# A helical minibinder against a response regulator domain

The target is a response regulatory domain-containing protein from Oxalobacteraceae, and the sequence used may represent just one domain of it.

Target sequence: MPTILIAEDNLDAMESLTEVLRTEGYAVLAAQDGQVAIEIAKVFKPDVVLTDIDMPNLDGLSLCFQIKANADLANIPVVLLSGRLPIYQPEGVFDVIQKPMLIEEVLSSVRAAVRHSKTSRMESEICTS

Starting binder, 63 residues: NRPYSEEELREKFEELLRRLYALGVKRRRERGVKNFSEEELRRIFRETLDFLRKFFFENFLGR

Modelled complex:
Amino acid sequence: MPTILIAEDNLDAMESLTEVLRTEGYAVLAAQDGQVAIEIAKVFKPDVVLTDIDMPNLDGLSLCFQIKANADLANIPVVLLSGRLPIYQPEGVFDVIQKPMLIEEVLSSVRAAVRHSKTSRMESEICTS
Amino acid sequence: NRPYSEEELREKFEELLRRLYALGVKRRRERGVKNFSEEELRRIFRETLDFLRKFFFENFLGR
């Protein structure tokens, strides 16, 4: 069962995203700020990180940077939720979903990210054996 | 992809406890606190423990 870490400071948005993803069969871990999110990621090593850009303490871009800078986490795809315009895909980010977002956009992006995460982990295991 | 065993969950709980407790101390230092009383450290630990019990209950144990 793939595990999605959601980093989102808005509790209503967090609850909505969690419900949608759990209904699709994902395990969901939730953090209200990027500093807590990175510590959860270090312990649980989720398959995907889904993060809002605008968060207190550590924003989503900084969270992505820290994940990519950590060798144990660098292969975890990060999907950003953006309310900013204009938007381009920053380096190291797997996908960006523009707000207001459709449920289908979230599910499509997460599914692609999960597939990418599984392929990366399989390749690593083959190389080391 | 498999559920965590009780032993695995306990190990993850303990590791996350250490990490989040350290984060709680760090955040207070960043706000200018330099000297912590034992009571302040116990408070940070209790807050961290309460968060983790809720986090693990909601995500792994509360069904």

The site centred on a target helix bearing nonpolar Val36, Ile40, Val43 and Phe44 alongside polar Gln35, Glu39 and Lys42. Nearby lay a strand carrying Val28, Leu29 and Ala30, Arg22 of another helix, and Asp33 in a loop. The binder met this surface mainly with two helices.

Every structure described here, and every gain, loss or neutral result, was computed rather than measured. Each candidate was made from the current lead, the best design up to that point, and compared with it.

## The end of the second helix

Glu58Gln removed the charge from a binder residue that only grazed the target's Arg22. Predicted binding was essentially unchanged, and the starting design remained the lead. Gln58 grazed Arg22 too, while a backbone hydrogen bond between the binder's Asn1 and the target's Met1 disappeared. The charge at this marginal contact seemed to matter little.

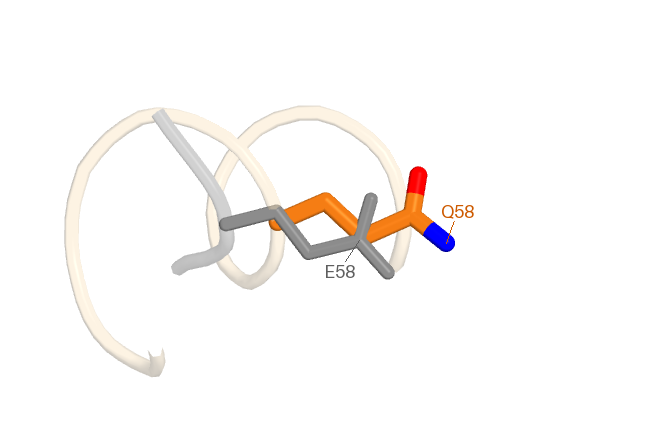
Glu58Gln, with the old side chain gray and the new one orange; target residues, blue in the close-ups, are too distant to appear here. Throughout, dashed lines are the polar contacts of just the one model drawn; some don't hold up in repeat predictions, and the text doesn't count them.

Phe60Val put a small branched side chain in place of a ring that rested on the target's Leu29 and Phe44. The modelled interface improved, and this candidate became the current lead. Val60 touched only Phe44, but new hydrogen bonds joined the backbone of binder Glu58 to target Arg22, and binder Asn59 to the backbone of target Ala30. Less bulk may have let the helix end settle against the strand.

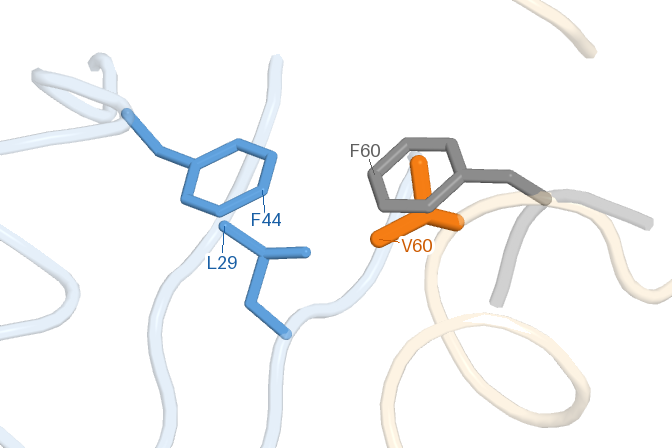
Phe60Val beside the target's Leu29 and Phe44.

## Around the helix face and behind the contact surface

The binder's Lys12 lay against target Val43 and Phe44 and hydrogen-bonded to the backbone of Val43. Changing it, in Lys12Thr, brought a large predicted loss. The variant could not be placed on the target with confidence. Threonine was probably too short to reproduce lysine's combination of packing and a distant hydrogen bond.

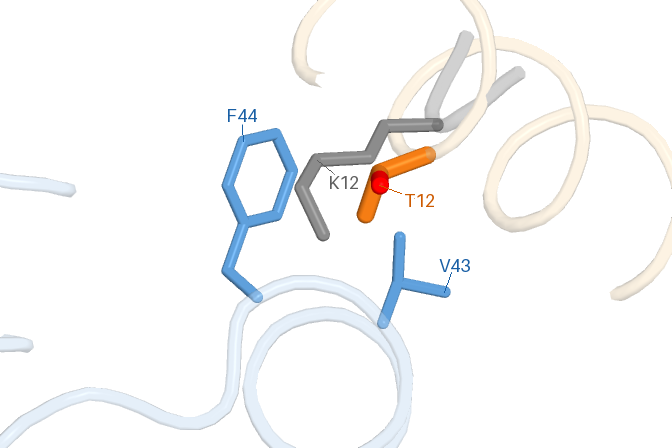
Lys12Thr laid onto the earlier design's pose, with target Val43 and Phe44.

Leu52Val shortened a second-helix residue that had no consistent contact with the target. This candidate was predicted to bind more tightly and took over as the lead, now carrying Phe60Val/Leu52Val. Val52 also stayed clear of the target, and the binder's Leu16 lost its contact with target Glu39. The contacts did not explain the gain, although an adjustment of packing within the binder was possible.

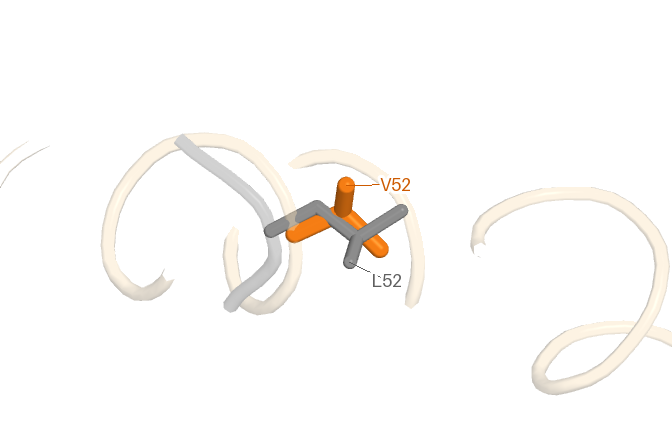
Leu52Val, with no target residue near enough to draw.

Phe55Asp placed a carboxylate where a binder ring had packed against the target's Leu29, Ile40 and Phe44. It was computed to be strongly unfavorable. Asp55 made no lasting contact, and the binder also lost the Asn59 hydrogen bond to Ala30 and the Val60 contact with Phe44. A short, charged side chain was presumably unable to cover this hydrophobic patch or support its neighbours.

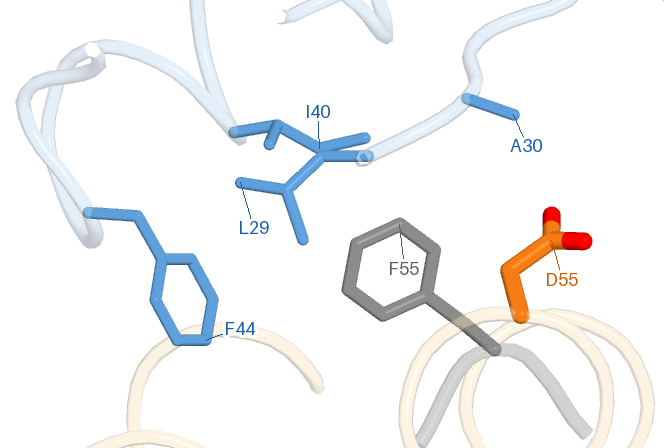
Phe55Asp with the target's Leu29, Ala30, Ile40 and Phe44.

Ile44Gln made a binder position polar where isoleucine had no regular target contact. The modelled interface deteriorated sharply. The pose shifted, with Gln44 just brushing target Gln32. Binder Tyr4, Arg27 and Phe45 found new contacts, with the Phe44 backbone, Asn57 and Val36 respectively, but Leu16 left Val43, Leu20 left Glu39 and Phe51 left Val36. Ile44 may have helped hold the binder's helices in their arrangement.

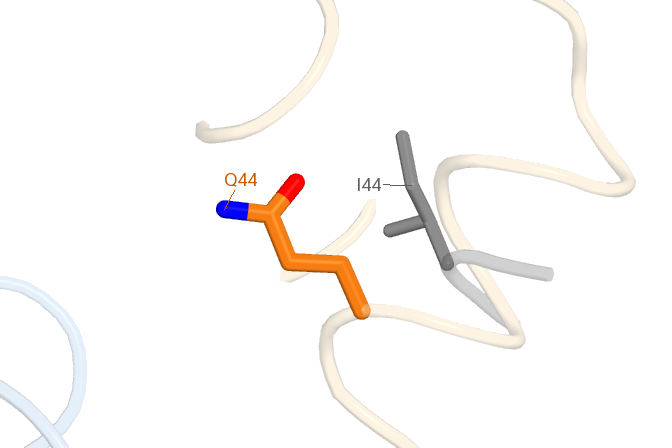
Ile44Gln with the old binder laid onto the new pose and no target residue close enough to draw.

## The edge along the target strand

Val60Phe returned the original ring, now alongside Val52, to a position where valine touched target Phe44. Predicted binding was reduced, so valine stayed. Phe60 regained Leu29, while the hydrogen bonds from binder Glu58 to Arg22 and from Asn59 to Ala30 vanished. The same trade had now appeared in both directions, suggesting that those bonds were worth more than the ring's extra packing.

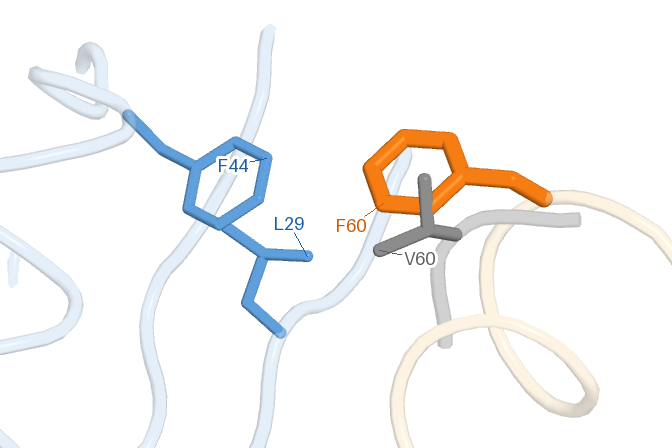
Val60Phe next to target Leu29 and Phe44.

Asn59Thr altered the binder residue that leaned on target Leu29 and bonded to the Ala30 backbone. The result was a large predicted loss. Thr59 kept the packing but not the hydrogen bond. Its hydroxyl, closer to the main chain than asparagine's amide, probably could not reach the strand.

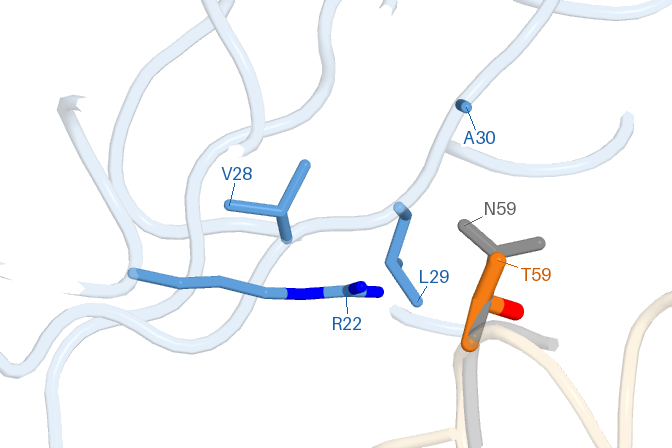
Asn59Thr with the target's Arg22, Val28, Leu29 and Ala30.

## The first helix

Arg18Glu reversed the charge of a binder residue with no persistent target contact. The candidate was predicted to bind much more weakly. Glu18 made no persistent contact either, so the contacts offered no explanation. Longer-range repulsion from the acidic target, or from the binder's own Glu14 and Glu15, might have contributed.

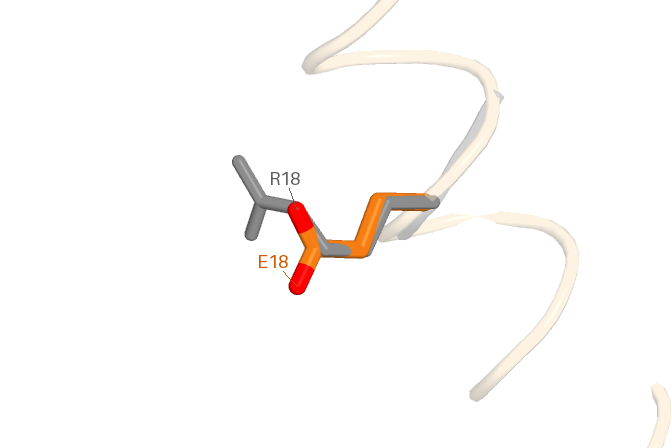
Arg18Glu, too far from the target for any of its residues to be drawn.

Leu20Met exchanged one nonpolar side chain for another where the binder's leucine packed against target Val36 and Glu39. Predicted binding stayed about level, and the lead was kept. Met20 reached the same residues, apparently because it offered similar size and hydrophobicity.

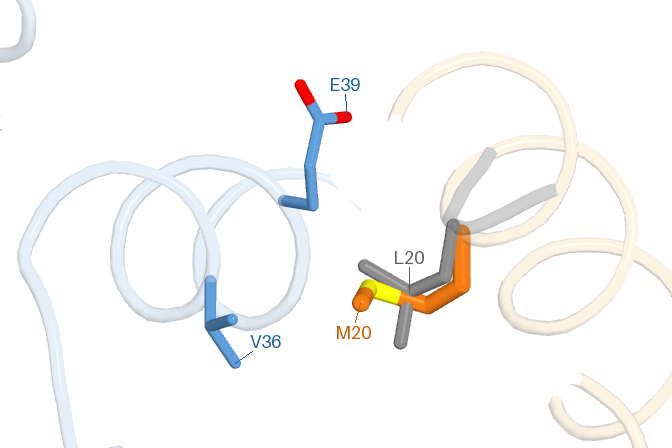
Leu20Met against the target's Val36 and Glu39.

The binder's Arg19 packed along target Glu39 and Lys42, forming a salt bridge with the former while sitting near the like charge of the latter. Arg19Tyr was computed to be unfavorable. Tyr19 retained both packing partners and added Val43, but could not form the salt bridge. That ion pair evidently outweighed both the added packing and the relief of repulsion from Lys42.

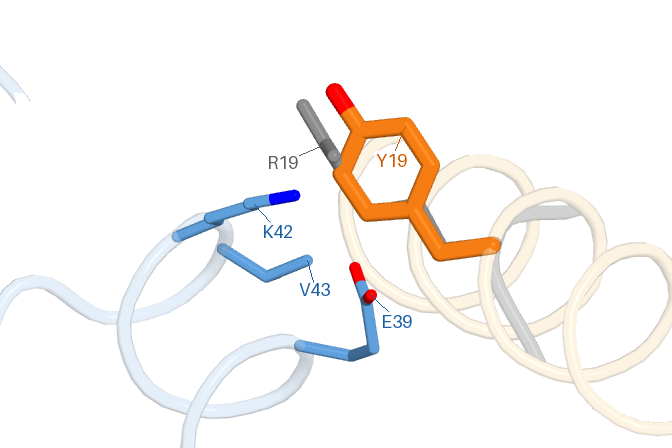
Arg19Tyr with target Glu39, Lys42 and Val43.

Leu16Ala cut back a binder side chain seated on the target's Ile40 and Val43. Predicted binding fell. Ala16 only skimmed Val43, and a new contact between binder Arg63 and target Ala27 did not make up the difference. A methyl group likely left this nonpolar space underfilled.

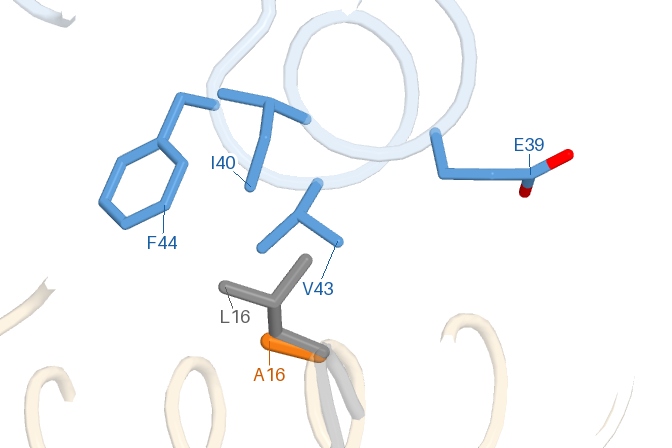
Leu16Ala facing the target's Glu39, Ile40, Val43 and Phe44.

Leu20Lys introduced a positive charge where the binder's leucine met target Val36 and Glu39. The modelled interface deteriorated greatly. Lys20 touched Val36 alone and formed no salt bridge with Glu39. Since methionine had been tolerated, the likely problem was an unpaired charge in a position suited to nonpolar packing.

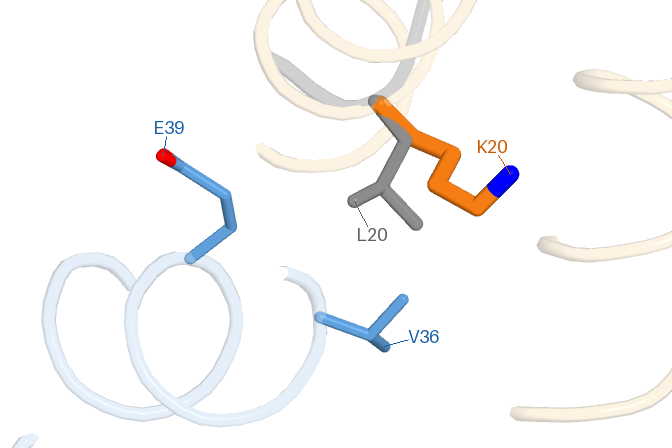
Leu20Lys beside target Val36 and Glu39.

Leu16Gln substituted an amide of comparable size for the binder leucine covering target Ile40 and Val43. Predicted binding was greatly reduced, and no reliable pose emerged. Set beside the milder result with alanine, this suggested that burying a polar group here cost more than leaving a gap.

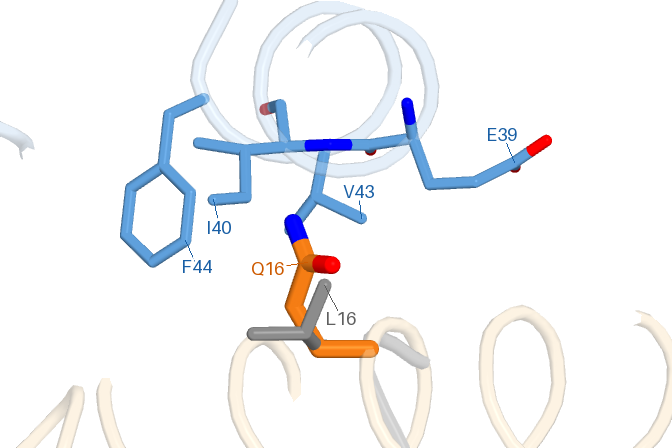
Leu16Gln laid onto the earlier design's pose, with target Glu39, Ile40, Val43 and Phe44.

Glu15Asp shortened an acidic binder residue that lay against target Val43. The edit was computed to be roughly neutral and was not carried forward. Asp15 preserved both the contact and the charge, so the exact length seemed unimportant.

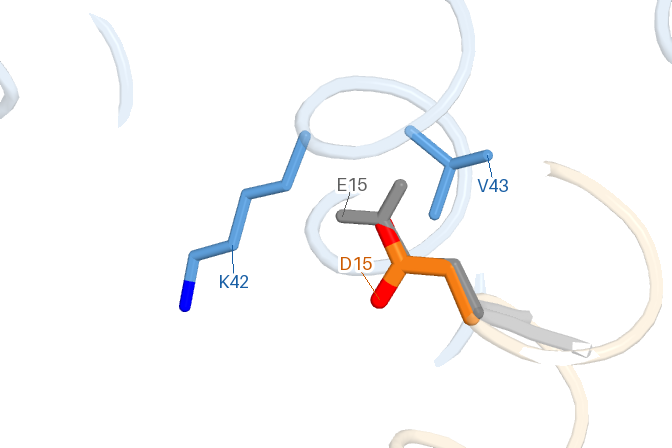
Glu15Asp near the target's Lys42 and Val43.

Lys12Gly removed the binder side chain that spanned target Val43 and Phe44 and bonded to the Val43 backbone. A large predicted loss followed. Gly12 made only glancing contact with Val43. As with threonine, lysine's reach was missing, and glycine may also have loosened the helix.

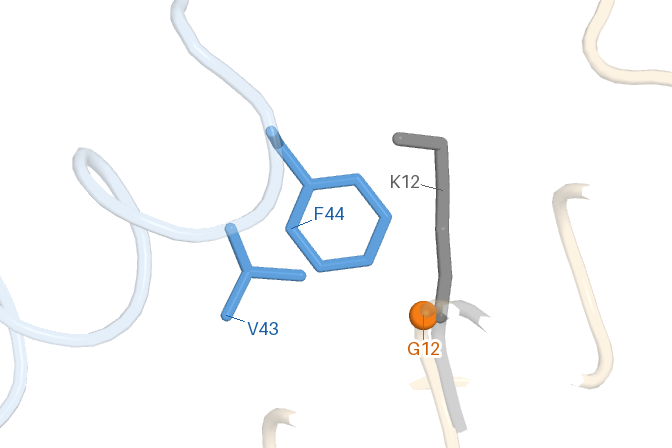
Lys12Gly with target Val43 and Phe44.

## From Val36 to Phe44

Phe51Glu replaced a binder ring resting on target Val36 with an acidic side chain. Predicted binding was about the same, leaving the lead in place. Glu51 had no stable target contact. The ring was probably peripheral, with Val36 also covered by the binder's Leu20 and Leu23.

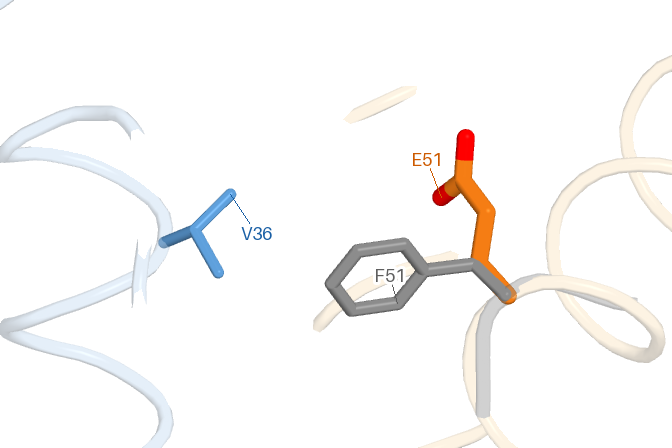
Phe51Glu beside the target's Val36.

Lys12Asp put a short acid in place of the binder lysine that packed on target Val43 and Phe44 and donated a hydrogen bond to the backbone. It was predicted to bind far more weakly, with no dependable pose. Aspartate shared the short reach of threonine and glycine, and its charge would be expected to repel the backbone carbonyls exposed at the end of the target helix.

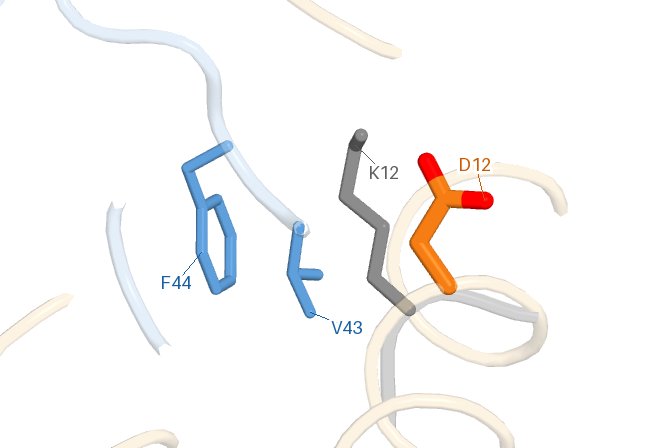
Lys12Asp laid onto the earlier design's pose, with target Val43 and Phe44.

Phe55Met kept a hydrophobic side chain where the binder's ring bridged target Leu29, Ile40 and Phe44. Predicted binding dropped steeply. Met55 held Ile40 and Phe44 but missed Leu29, and the Asn59 hydrogen bond to Ala30 was lost, as it had been with aspartate. Hydrophobicity alone appeared insufficient: the ring's breadth probably tied the target's helix and strand into one contact surface.

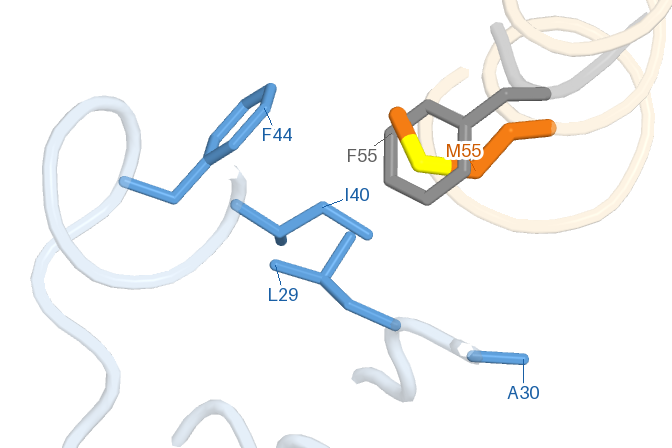
Phe55Met with the target's Leu29, Ala30, Ile40 and Phe44.

## What the target asks of a binder

The best design overall carried Leu52Val/Phe60Val. It was predicted to bind far more tightly than the starting design, and its interface was modelled with confidence.

Final sequence: NRPYSEEELREKFEELLRRLYALGVKRRRERGVKNFSEEELRRIFRETLDFVRKFFFENVLGR

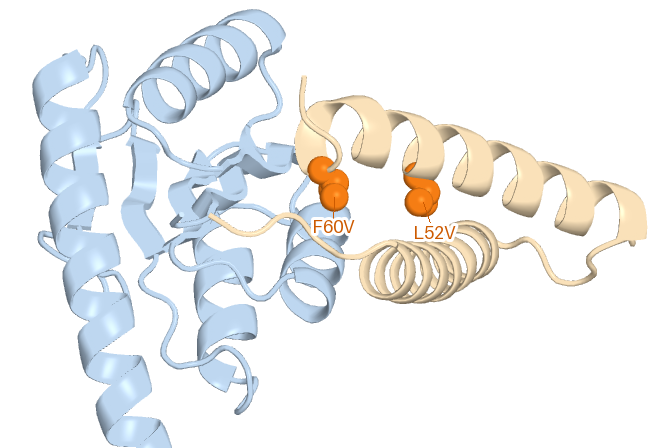
The final complex, with the target pale blue, the binder pale orange and the side chains changed from the start shown as orange spheres.

The predictions favored a nonpolar centre of the right shape: a broad ring at binder position 55 across target Leu29, Ile40 and Phe44, leucine at 16 over Ile40 and Val43, and leucine or methionine at 20 beside Val36. Around it they favored polar side chains able to reach specific partners: Lys12 to the Val43 backbone, Arg19 to Glu39, and Asn59 to the Ala30 backbone, with a small valine at 60 apparently leaving room for that bond. Binder Arg27 also paired with target Asp33 and Gln35, though it was never varied.

Away from direct contact, the predictions preferred Val52 and the retention of Ile44 and Arg18, while positions 15, 51 and 58 tolerated the edits tried. They argued against polar or charged groups in the nonpolar centre, less bulk at 16 or 55, short side chains at 12 and 59, and extra packing bought at the price of a hydrogen bond or salt bridge.